Target: MARKKSSNAKGTLPPAELDVLACIWKQGPTTARQIRQMMLKYRPMAHGSVVTLLTRLEHKNYVTREKGPVGKAFIYKCKDKPEVVHKKLVKDMLTRVFNGNVNAMINTVRSAAR
Starting design, VH and VL: VH: QVQLQQPGTDLVKPGASVKLSCKASGYTFTDYAMHWVKQRPGQGLEWIGNIDPDDGGTNQNEKFKNKATLTVDKSSSTAYMHLSSLTSEDSAVYYCAINNYVEHYWGQGTTLTVSS VL: DIVMTQSQKFMSTSVGDRVSVTCKASQNIGDWLAWYQQKPGQSPKALIYSATTRLSGVPDRFTGSGSGTDFTLTISDVQSEDLTEYFCEQLRYVPLTFGGGTKLEIK

Folding the sequences together gives this model.
Amino acid sequence: MARKKSSNAKGTLPPAELDVLACIWKQGPTTARQIRQMMLKYRPMAHGSVVTLLTRLEHKNYVTREKGPVGKAFIYKCKDKPEVVHKKLVKDMLTRVFNGNVNAMINTVRSAAR
Amino acid sequence: QVQLQQPGTDLVKPGASVKLSCKASGYTFTDYAMHWVKQRPGQGLEWIGNIDPDDGGTNQNEKFKNKATLTVDKSSSTAYMHLSSLTSEDSAVYYCAINNYVEHYWGQGTTLTVSS
Amino acid sequence: DIVMTQSQKFMSTSVGDRVSVTCKASQNIGDWLAWYQQKPGQSPKALIYSATTRLSGVPDRFTGSGSGTDFTLTISDVQSEDLTEYFCEQLRYVPLTFGGGTKLEIK
């Protein structure tokens, strides 16, 4: 059976990249330093590692960055609304793991949330 | 916990110069530019400029280019603002601040009084 | 220089009310706007950055809106500690510039 190719041809979101992206979803526009601080209790890492993950996310078109006229830090923003990326991730799992069986996926979600 | 420590007051005579200090702690000093802001009693806030502690590079409000000189000492994590040729118009509260668009921290300000 | 205009220097309100403080930029600054609160004898405290994004620890009753040239800080369910002064700041162009301030007073 041929698997439908993901609309994100540039790649998947490894757990660390997803954690970084989720920080931007929660905070809004933010810096690498703020992301590091937000992740400190569950994914501590060096500032440079956060920057590397953000660079990968930028290359994959999940985030954009800009710099103000007087600031040192890049400001990172999500390129899409969170719902767009949430739907993509759910659709990939539905297609690849559950063979399009919506009820099976819903049942698994309910079981896992317990 | 980011802290920007400023002396509370300074009293100087007209025509003199003063060097205001801002000691930073709780973060890596070279990560953020340091901003300076003037507030006169009953008046708004005026941005004086900022300095990048890595290379000493500055952006400065044209109004203050002949009044204020911004420097840093990386070894002590301290920013300085030198004010020259003081007049009564220079009497104000002067704040140092981190303002990187997302993170905002302010010192408590130094009240400078220029009095004959 | 970008002029930031807060047309109301004083606004009267009561605890529990909804009040809106306005700020107008003399040219388009996108969303490069911050809102500050300043209590007497204290340094400014940032409330909102990027025009609409609340800083961590700022109560939900503070809401920023607008983009371009017209910006609003809305305080719902005003508390007694909110009866103080508010400034906007543009961060798009050098020199950075502040609004003249709006003082909220008890009615």

The target was a CopY family transcriptional regulator from Planctomycetota, a family of DNA-binding proteins. The binder was an antibody Fv, with residues numbered sequentially along each chain. Everything below, structures and outcomes alike, was computed by a model; nothing was measured.

The site combined a target helix carrying R33, Q34, R36 and Q37, the loop before it (P29, T30, T31), and a second loop from K67 to A73 leading into I75 on a strand. It was rich in positive charge, with small greasy patches at V70 and I75. In the starting design, VH D31 paired with target R33, and VH D52 and D54 paired with target K72. VH Y101 and V102 lay against I75, while VL W32, Y49, V94 and L96 covered the two loops from the other side. This design was the first running best.

The first variant carried VH Y27E and VH Y101F. Modelled in complex with the target, it was seemingly a stronger binder than the start. Residue 27, in CDR-H1, made only slight contact with target R33 before and after, though an acid there probably suited the arginine's charge better. In CDR-H3, F101 kept the contact of Y101 with I75, and neighbouring E103 now rested on Q34. The pair was not separated, so neither substitution could be credited alone. Both were carried forward.

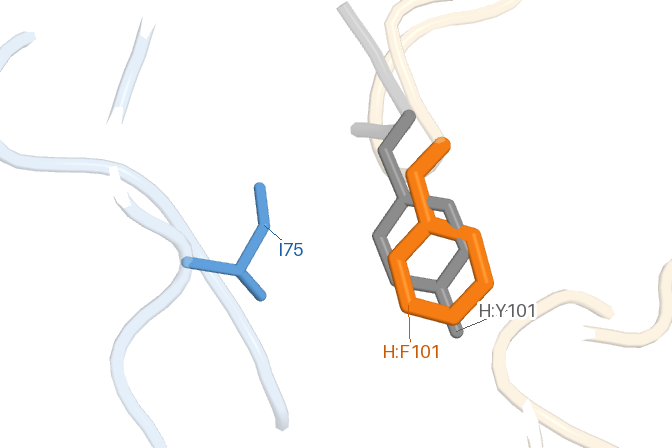
Close-up of VH Y101F with target residue I75, the old side chain in gray, the new one in orange and the target in blue. In every panel, a dashed line is a polar contact in that particular model; the discussion ignores those that don't recur across predictions.

Next came VH N100Y with VH V102L, both in CDR-H3. With these, the overall complex seemed more loosely bound than the running best, by the model's estimate. Y100 gained a good deal: its side chain hydrogen-bonded to the backbone of target G68 and A73 and lay against G71 and A73, where N100 had only grazed I75. L102, however, left T30 and I75 for Q34, and VH Y32 lost its packing on R33. The new tyrosine contacts perhaps did not repay those losses. The running best stood.

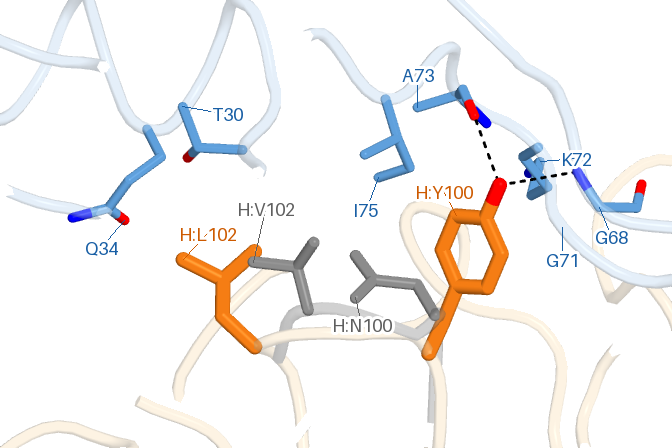
Close-up of VH N100Y and V102L, with target residues T30, Q34, G68, G71, K72, A73 and I75 drawn.

VH E27Y was then paired with VL Y49W. Together they seemed to diminish affinity severely, as predicted. The model gave no placement reliable enough to read new contacts from. What was at stake was clearer: E27 sat near target R33, and VL Y49, a framework residue, hydrogen-bonded to Q27 and the backbone of P29 while packing on P29. Tyrosine at 27 gave up the negative charge, a plausible part of the loss. Neither substitution was kept.

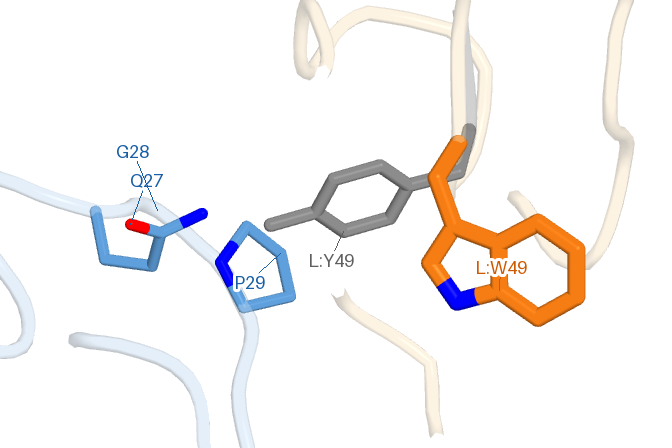
Close-up of VL Y49W, with target residues Q27, G28 and P29 drawn.

A note on VH D52G with VL L91R: predicted binding went down, and by a large margin. D52, in CDR-H2, had packed on target K72 and formed a salt bridge with it; L91, in CDR-L3, had only brushed P69. The variant's own pose was too uncertain to interpret. Glycine has no side chain to answer the lysine's charge, which may explain much of the drop, though L91R came along with it. The running best was unchanged.

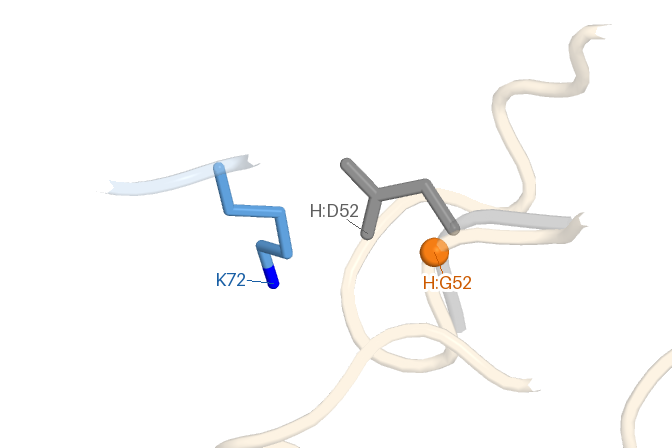
Close-up of VH D52G, the variant laid onto the earlier design's pose, with target residue K72 drawn.

The variant with VH E103T and VL Y49I was predicted to have weakened binding to the target. In the running best, E103 of CDR-H3 formed a salt bridge with target R33 and packed on Q34, while VL Y49 held Q27 and P29 as before. Neither T103 nor I49 kept a lasting contact. Threonine is uncharged and isoleucine cannot hydrogen-bond through its side chain, so both probably cost something. Neither went forward.

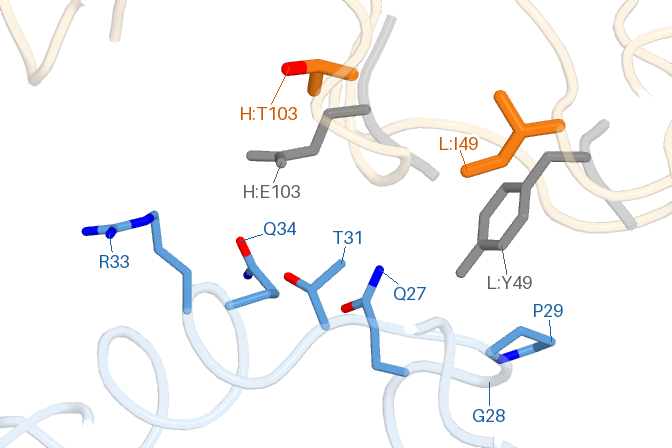
Close-up of VH E103T and VL Y49I, with target residues Q27, G28, P29, T31, R33 and Q34 drawn.

VH D52G was tried again, now beside VL Y49Q. Introducing the two was predicted to lower binding to the target by a wide margin. No trustworthy pose emerged, so the new contacts remained unknown. The substitutions put at risk the D52 salt bridge with target K72 and the Y49 contacts with Q27 and P29. D52G had now been set back with two different partners, which fits a need for the acid but does not prove it. The running best held.

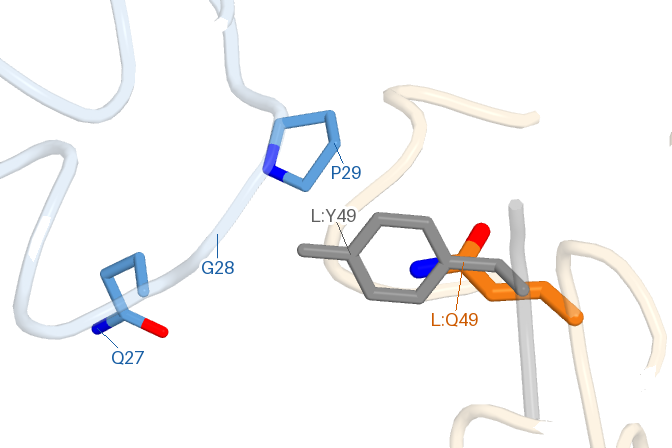
Close-up of VL Y49Q, with target residues Q27, G28 and P29 drawn.

VH D31E, in CDR-H1, was joined by VL Y93N, in CDR-L3. Modelled in complex with the target, this variant was seemingly no different as a binder. E31 still met target R33, now through a salt bridge, presumably because both side chains carry the same negative charge. VL residue 93 grazed P69 either way, and VL W32 lost its hydrogen bond to E66. With no clear gain, neither substitution was adopted.

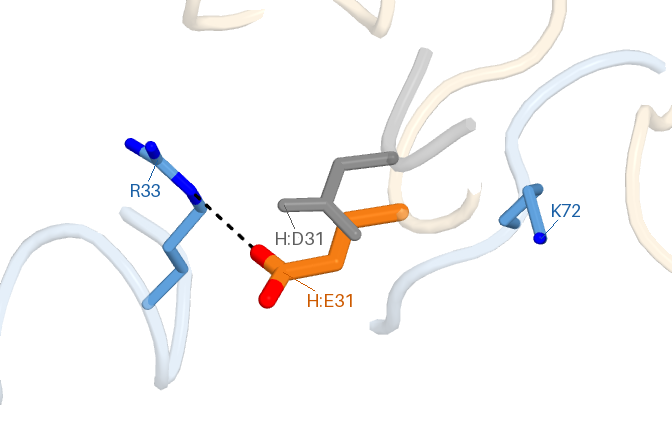
Close-up of VH D31E, with target residues R33 and K72 drawn.

With VH V102F and VH E103R, neighbours in CDR-H3, the overall complex seemed more loosely bound in the prediction. V102 had packed on target T30 and I75, and E103 had paired with R33; neither replacement found a stable partner. VL W32 gained packing on I75, but contacts from VH T30, Y32 and D52 to the target disappeared. Arginine at 103 set positive charge near the positive R33, a likely source of repulsion. The running best was retained.

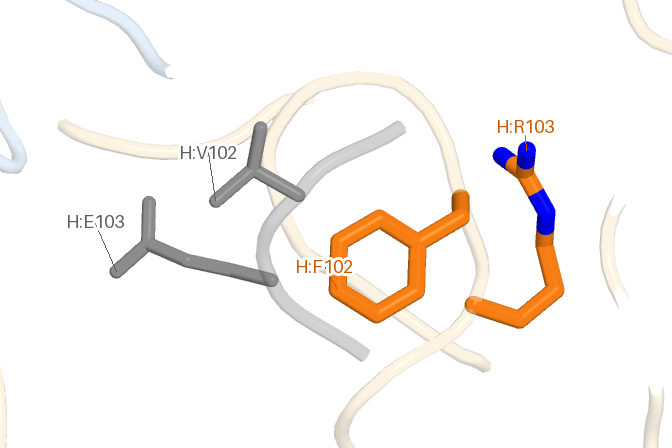
Close-up of VH V102F and E103R, the old binder laid onto the new pose, with no target residue close enough to be drawn.

Two CDR-H1 substitutions followed, VH E27L and VH D31G. Together they seemed to diminish affinity, by the model's reckoning. E27 had lightly touched target R33 and D31 had packed on it; L27 and G31 held nothing steadily, and VH E103 lost its packing on Q34. The change removed two negative charges from beside an arginine, a probable cause. Neither was carried on.

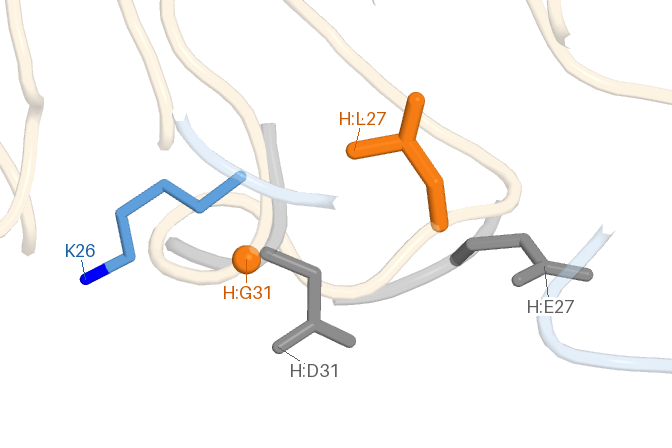
Close-up of VH E27L and D31G, the old binder laid onto the new pose, with target residue K26 drawn.

A note on VH D54N with VH V102L: predicted binding went down sharply. D54, in CDR-H2, had formed a salt bridge with target K72, and V102 had packed on T30 and I75. The modelled pose could not be relied on for either replacement. Asparagine is close to aspartate in size but lacks its charge, so a lost ionic pair may have contributed. V102L had also appeared in an earlier weaker variant, again in company. The running best stayed in place.

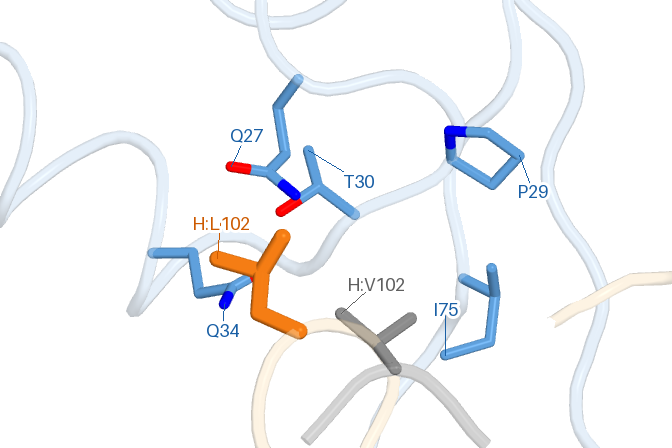
Close-up of VH V102L, the variant laid onto the earlier design's pose, with target residues Q27, P29, T30, Q34 and I75 drawn.

The variant with VH F101R and VL D31H was predicted to have much weaker binding to the target. F101 had packed on target I75. VL D31, in CDR-L1, had a mixed position, near the like-charged E66 but paired with K77. The replacements had no dependable placement. A charged arginine is a poor substitute for phenylalanine against a greasy isoleucine, which may account for part of the fall. Both substitutions were dropped.

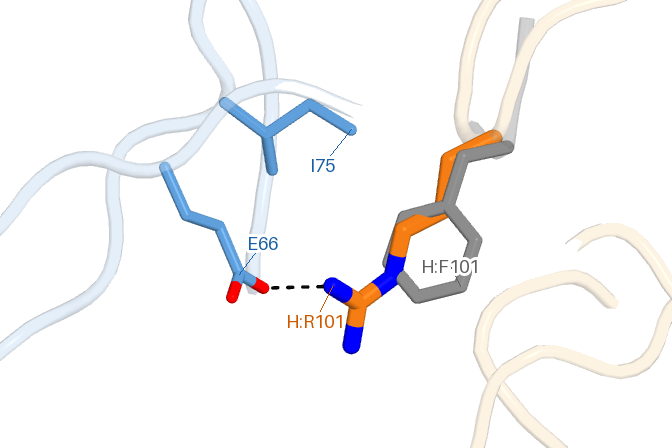
Close-up of VH F101R, with target residues E66 and I75 drawn.

VH N100Y returned, this time with VL Y93S. Introducing the pair was predicted to raise binding to the target. The binder shifted on the site. Y100 hydrogen-bonded to the backbone of target G68 and A73 and packed across G68, V70, G71, A73 and I75. E27 gained a salt bridge with R36, and F101 reached P29, while VH Y32 moved from R33 to A73 and VH H35 left V70. S93 only grazed V70. The broad tyrosine contact probably helped, though Y93S and the shift came with it. Both substitutions joined the running best.

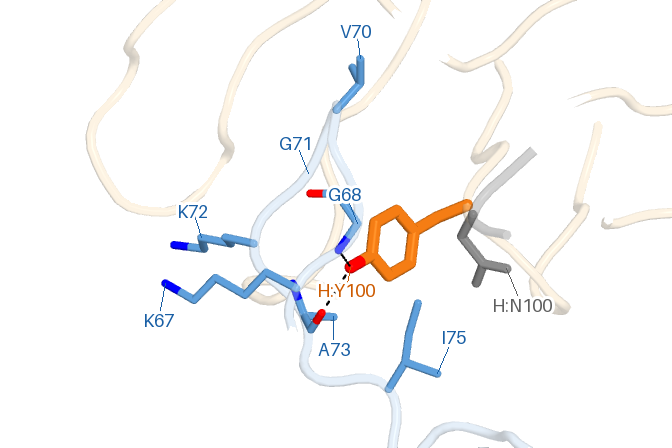
Close-up of VH N100Y, with target residues K67, G68, V70, G71, K72, A73 and I75 drawn.

VH F29L, in CDR-H1, was combined with VL D31S. Modelled in complex with the target, the variant was seemingly a stronger binder. The contacts did not explain why: L29 only grazed target R33 where F29 had touched nothing steadily, VL residue 31 had no lasting contact before or after, and VH D52 even lost its packing on K72. Both were carried forward.

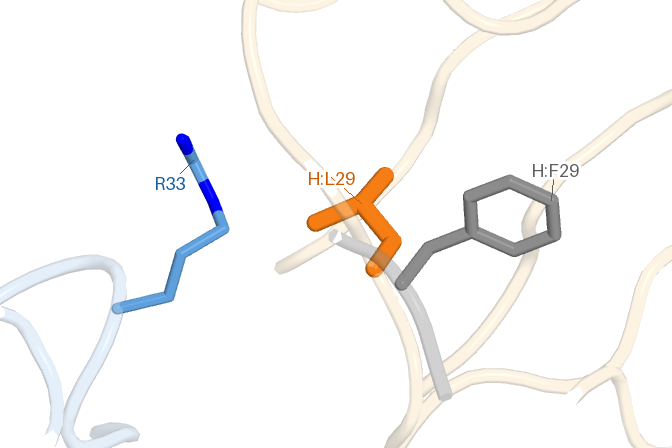
Close-up of VH F29L, with target residue R33 drawn.

VH Y100A was tested with VL Y49R. With these, the overall complex seemed far more loosely bound, as modelled. Y100 was the residue spread over the loop from target G68 to A73 and on to I75, whereas VL Y49, since the shift, only skimmed Q27 and P29. No reliable pose was available for the replacements. Alanine is too small to fill the tyrosine's place, the likelier source of the loss, although Y49R was not isolated. The running best was kept.

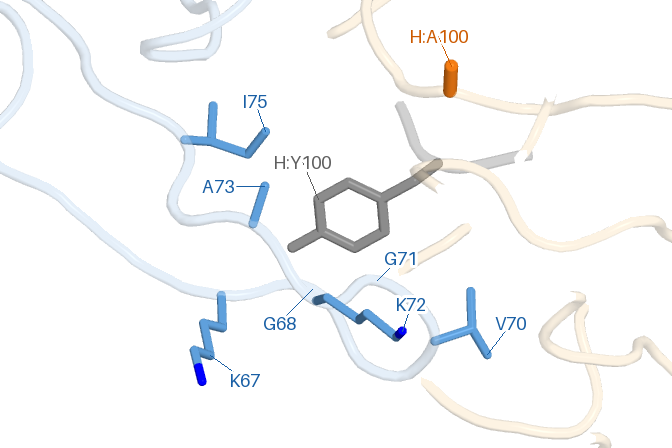
Close-up of VH Y100A, with target residues K67, G68, V70, G71, K72, A73 and I75 drawn.

VH Y105I, in CDR-H3, was paired with VL S93K. Together they seemed to diminish affinity greatly, by prediction. Y105 had hydrogen-bonded to target R33; I105, with no polar group on its side chain, kept no steady contact. Y100 also lost its contacts with A73, and E103 its hydrogen bond to T31. VL Y49 regained hydrogen bonds to the backbone of Q27 and P29, evidently not enough to compensate. K93 merely grazed P69. Neither substitution was accepted.

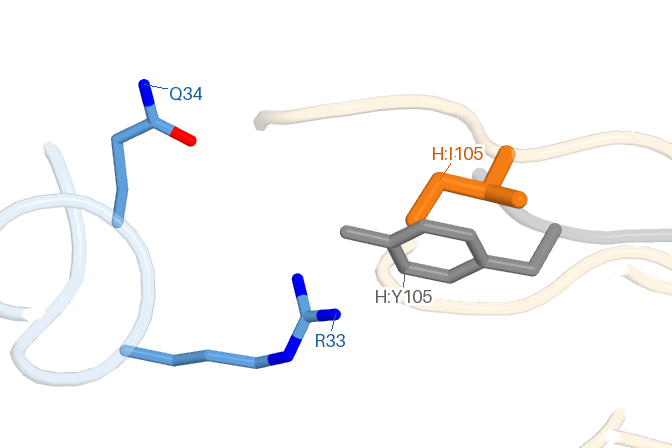
Close-up of VH Y105I, with target residues R33 and Q34 drawn.

A note on VH Y105D with VL W32Y: predicted binding went down, again by a wide margin. Y105 had its hydrogen bond to target R33, and W32, in CDR-L1, packed on G68, P69 and I75. The variant's pose was too doubtful to show what replaced them. Tyrosine offers less surface than tryptophan, which may have thinned the cover over that loop; the contacts gave no clear account of Y105D. The running best remained.

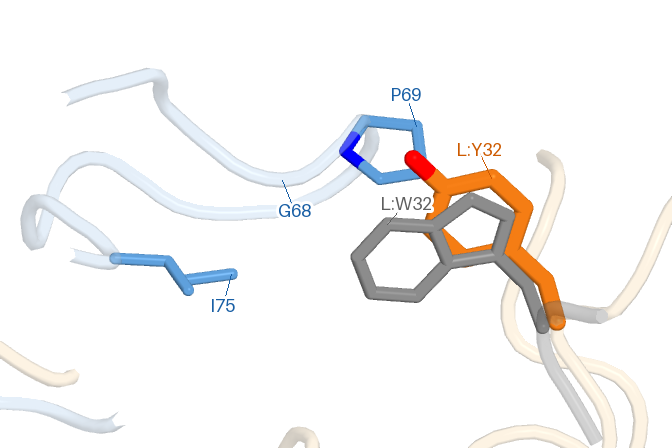
Close-up of VL W32Y, the variant laid onto the earlier design's pose, with target residues G68, P69 and I75 drawn.

VH E27Q was then joined with VH E103G. The variant was predicted to have far weaker binding to the target. E27 had formed salt bridges with target R33 and R36, and E103 had paired with R33 while hydrogen-bonding to T31 and Q34. No firm placement followed the change. Both substitutions removed negative charge facing arginines, a likely reason for the drop. Neither was retained.

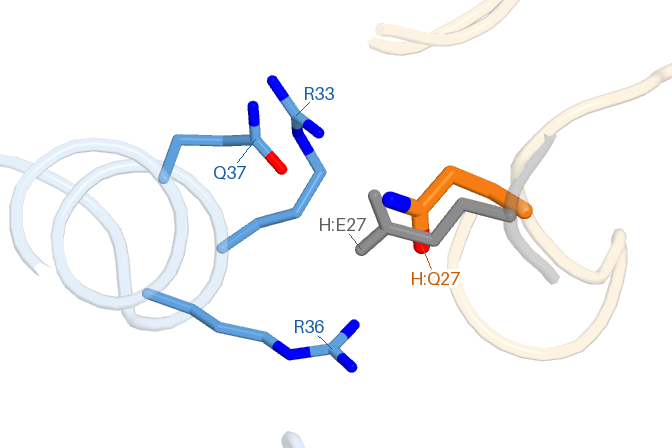
Close-up of VH E27Q, the variant laid onto the earlier design's pose, with target residues R33, R36 and Q37 drawn.

The overall best was therefore the variant that had added VH F29L and VL D31S. Relative to the start it carried VH Y27E, F29L, N100Y and Y101F, with VL D31S and Y93S, and its predicted binding was much stronger.

Final design, VH and VL: VH: QVQLQQPGTDLVKPGASVKLSCKASGETLTDYAMHWVKQRPGQGLEWIGNIDPDDGGTNQNEKFKNKATLTVDKSSSTAYMHLSSLTSEDSAVYYCAINYFVEHYWGQGTTLTVSS VL: DIVMTQSQKFMSTSVGDRVSVTCKASQNIGSWLAWYQQKPGQSPKALIYSATTRLSGVPDRFTGSGSGTDFTLTISDVQSEDLTEYFCEQLRSVPLTFGGGTKLEIK

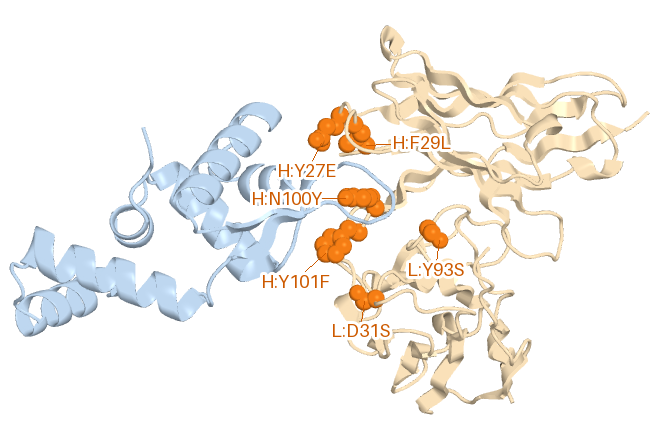
The whole final complex, with the target in pale blue, the binder in pale orange and the side chains that differ from the start shown as orange spheres.

What this target wants, by these predictions, is negative charge set against its arginines and lysine. VH E27 and E103 faced R33, with E27 also reaching R36, and every replacement tried at either position lost ground. VH D52 and D54 faced K72, and their uncharged replacements fared badly too. At VH 31, glutamate served about as well as aspartate, while glycine appeared only in a weaker variant. All these losses came in pairs of substitutions, so the share owed to each residue is uncertain.

The second need is broad, mostly aromatic cover over the G68 to I75 stretch. VH Y100 supplied it with both surface and hydrogen bonds, though N100Y was favored only in one of its two pairings. VH F101 suited P29 and I75, where arginine did not appear to. VL W32 packed on the same loop, with V94 and L96 on V70. VH Y105 is best left as a tyrosine to meet R33, since isoleucine and aspartate both accompanied large losses. VH V102 did poorly as leucine or phenylalanine, and VL Y49 poorly as every residue tried, but always alongside another change. VL 31 and 93 accepted serine, with little contact to explain it. The predictions favor keeping the acids, keeping the aromatics, and avoiding positive charge near R33 or beside I75.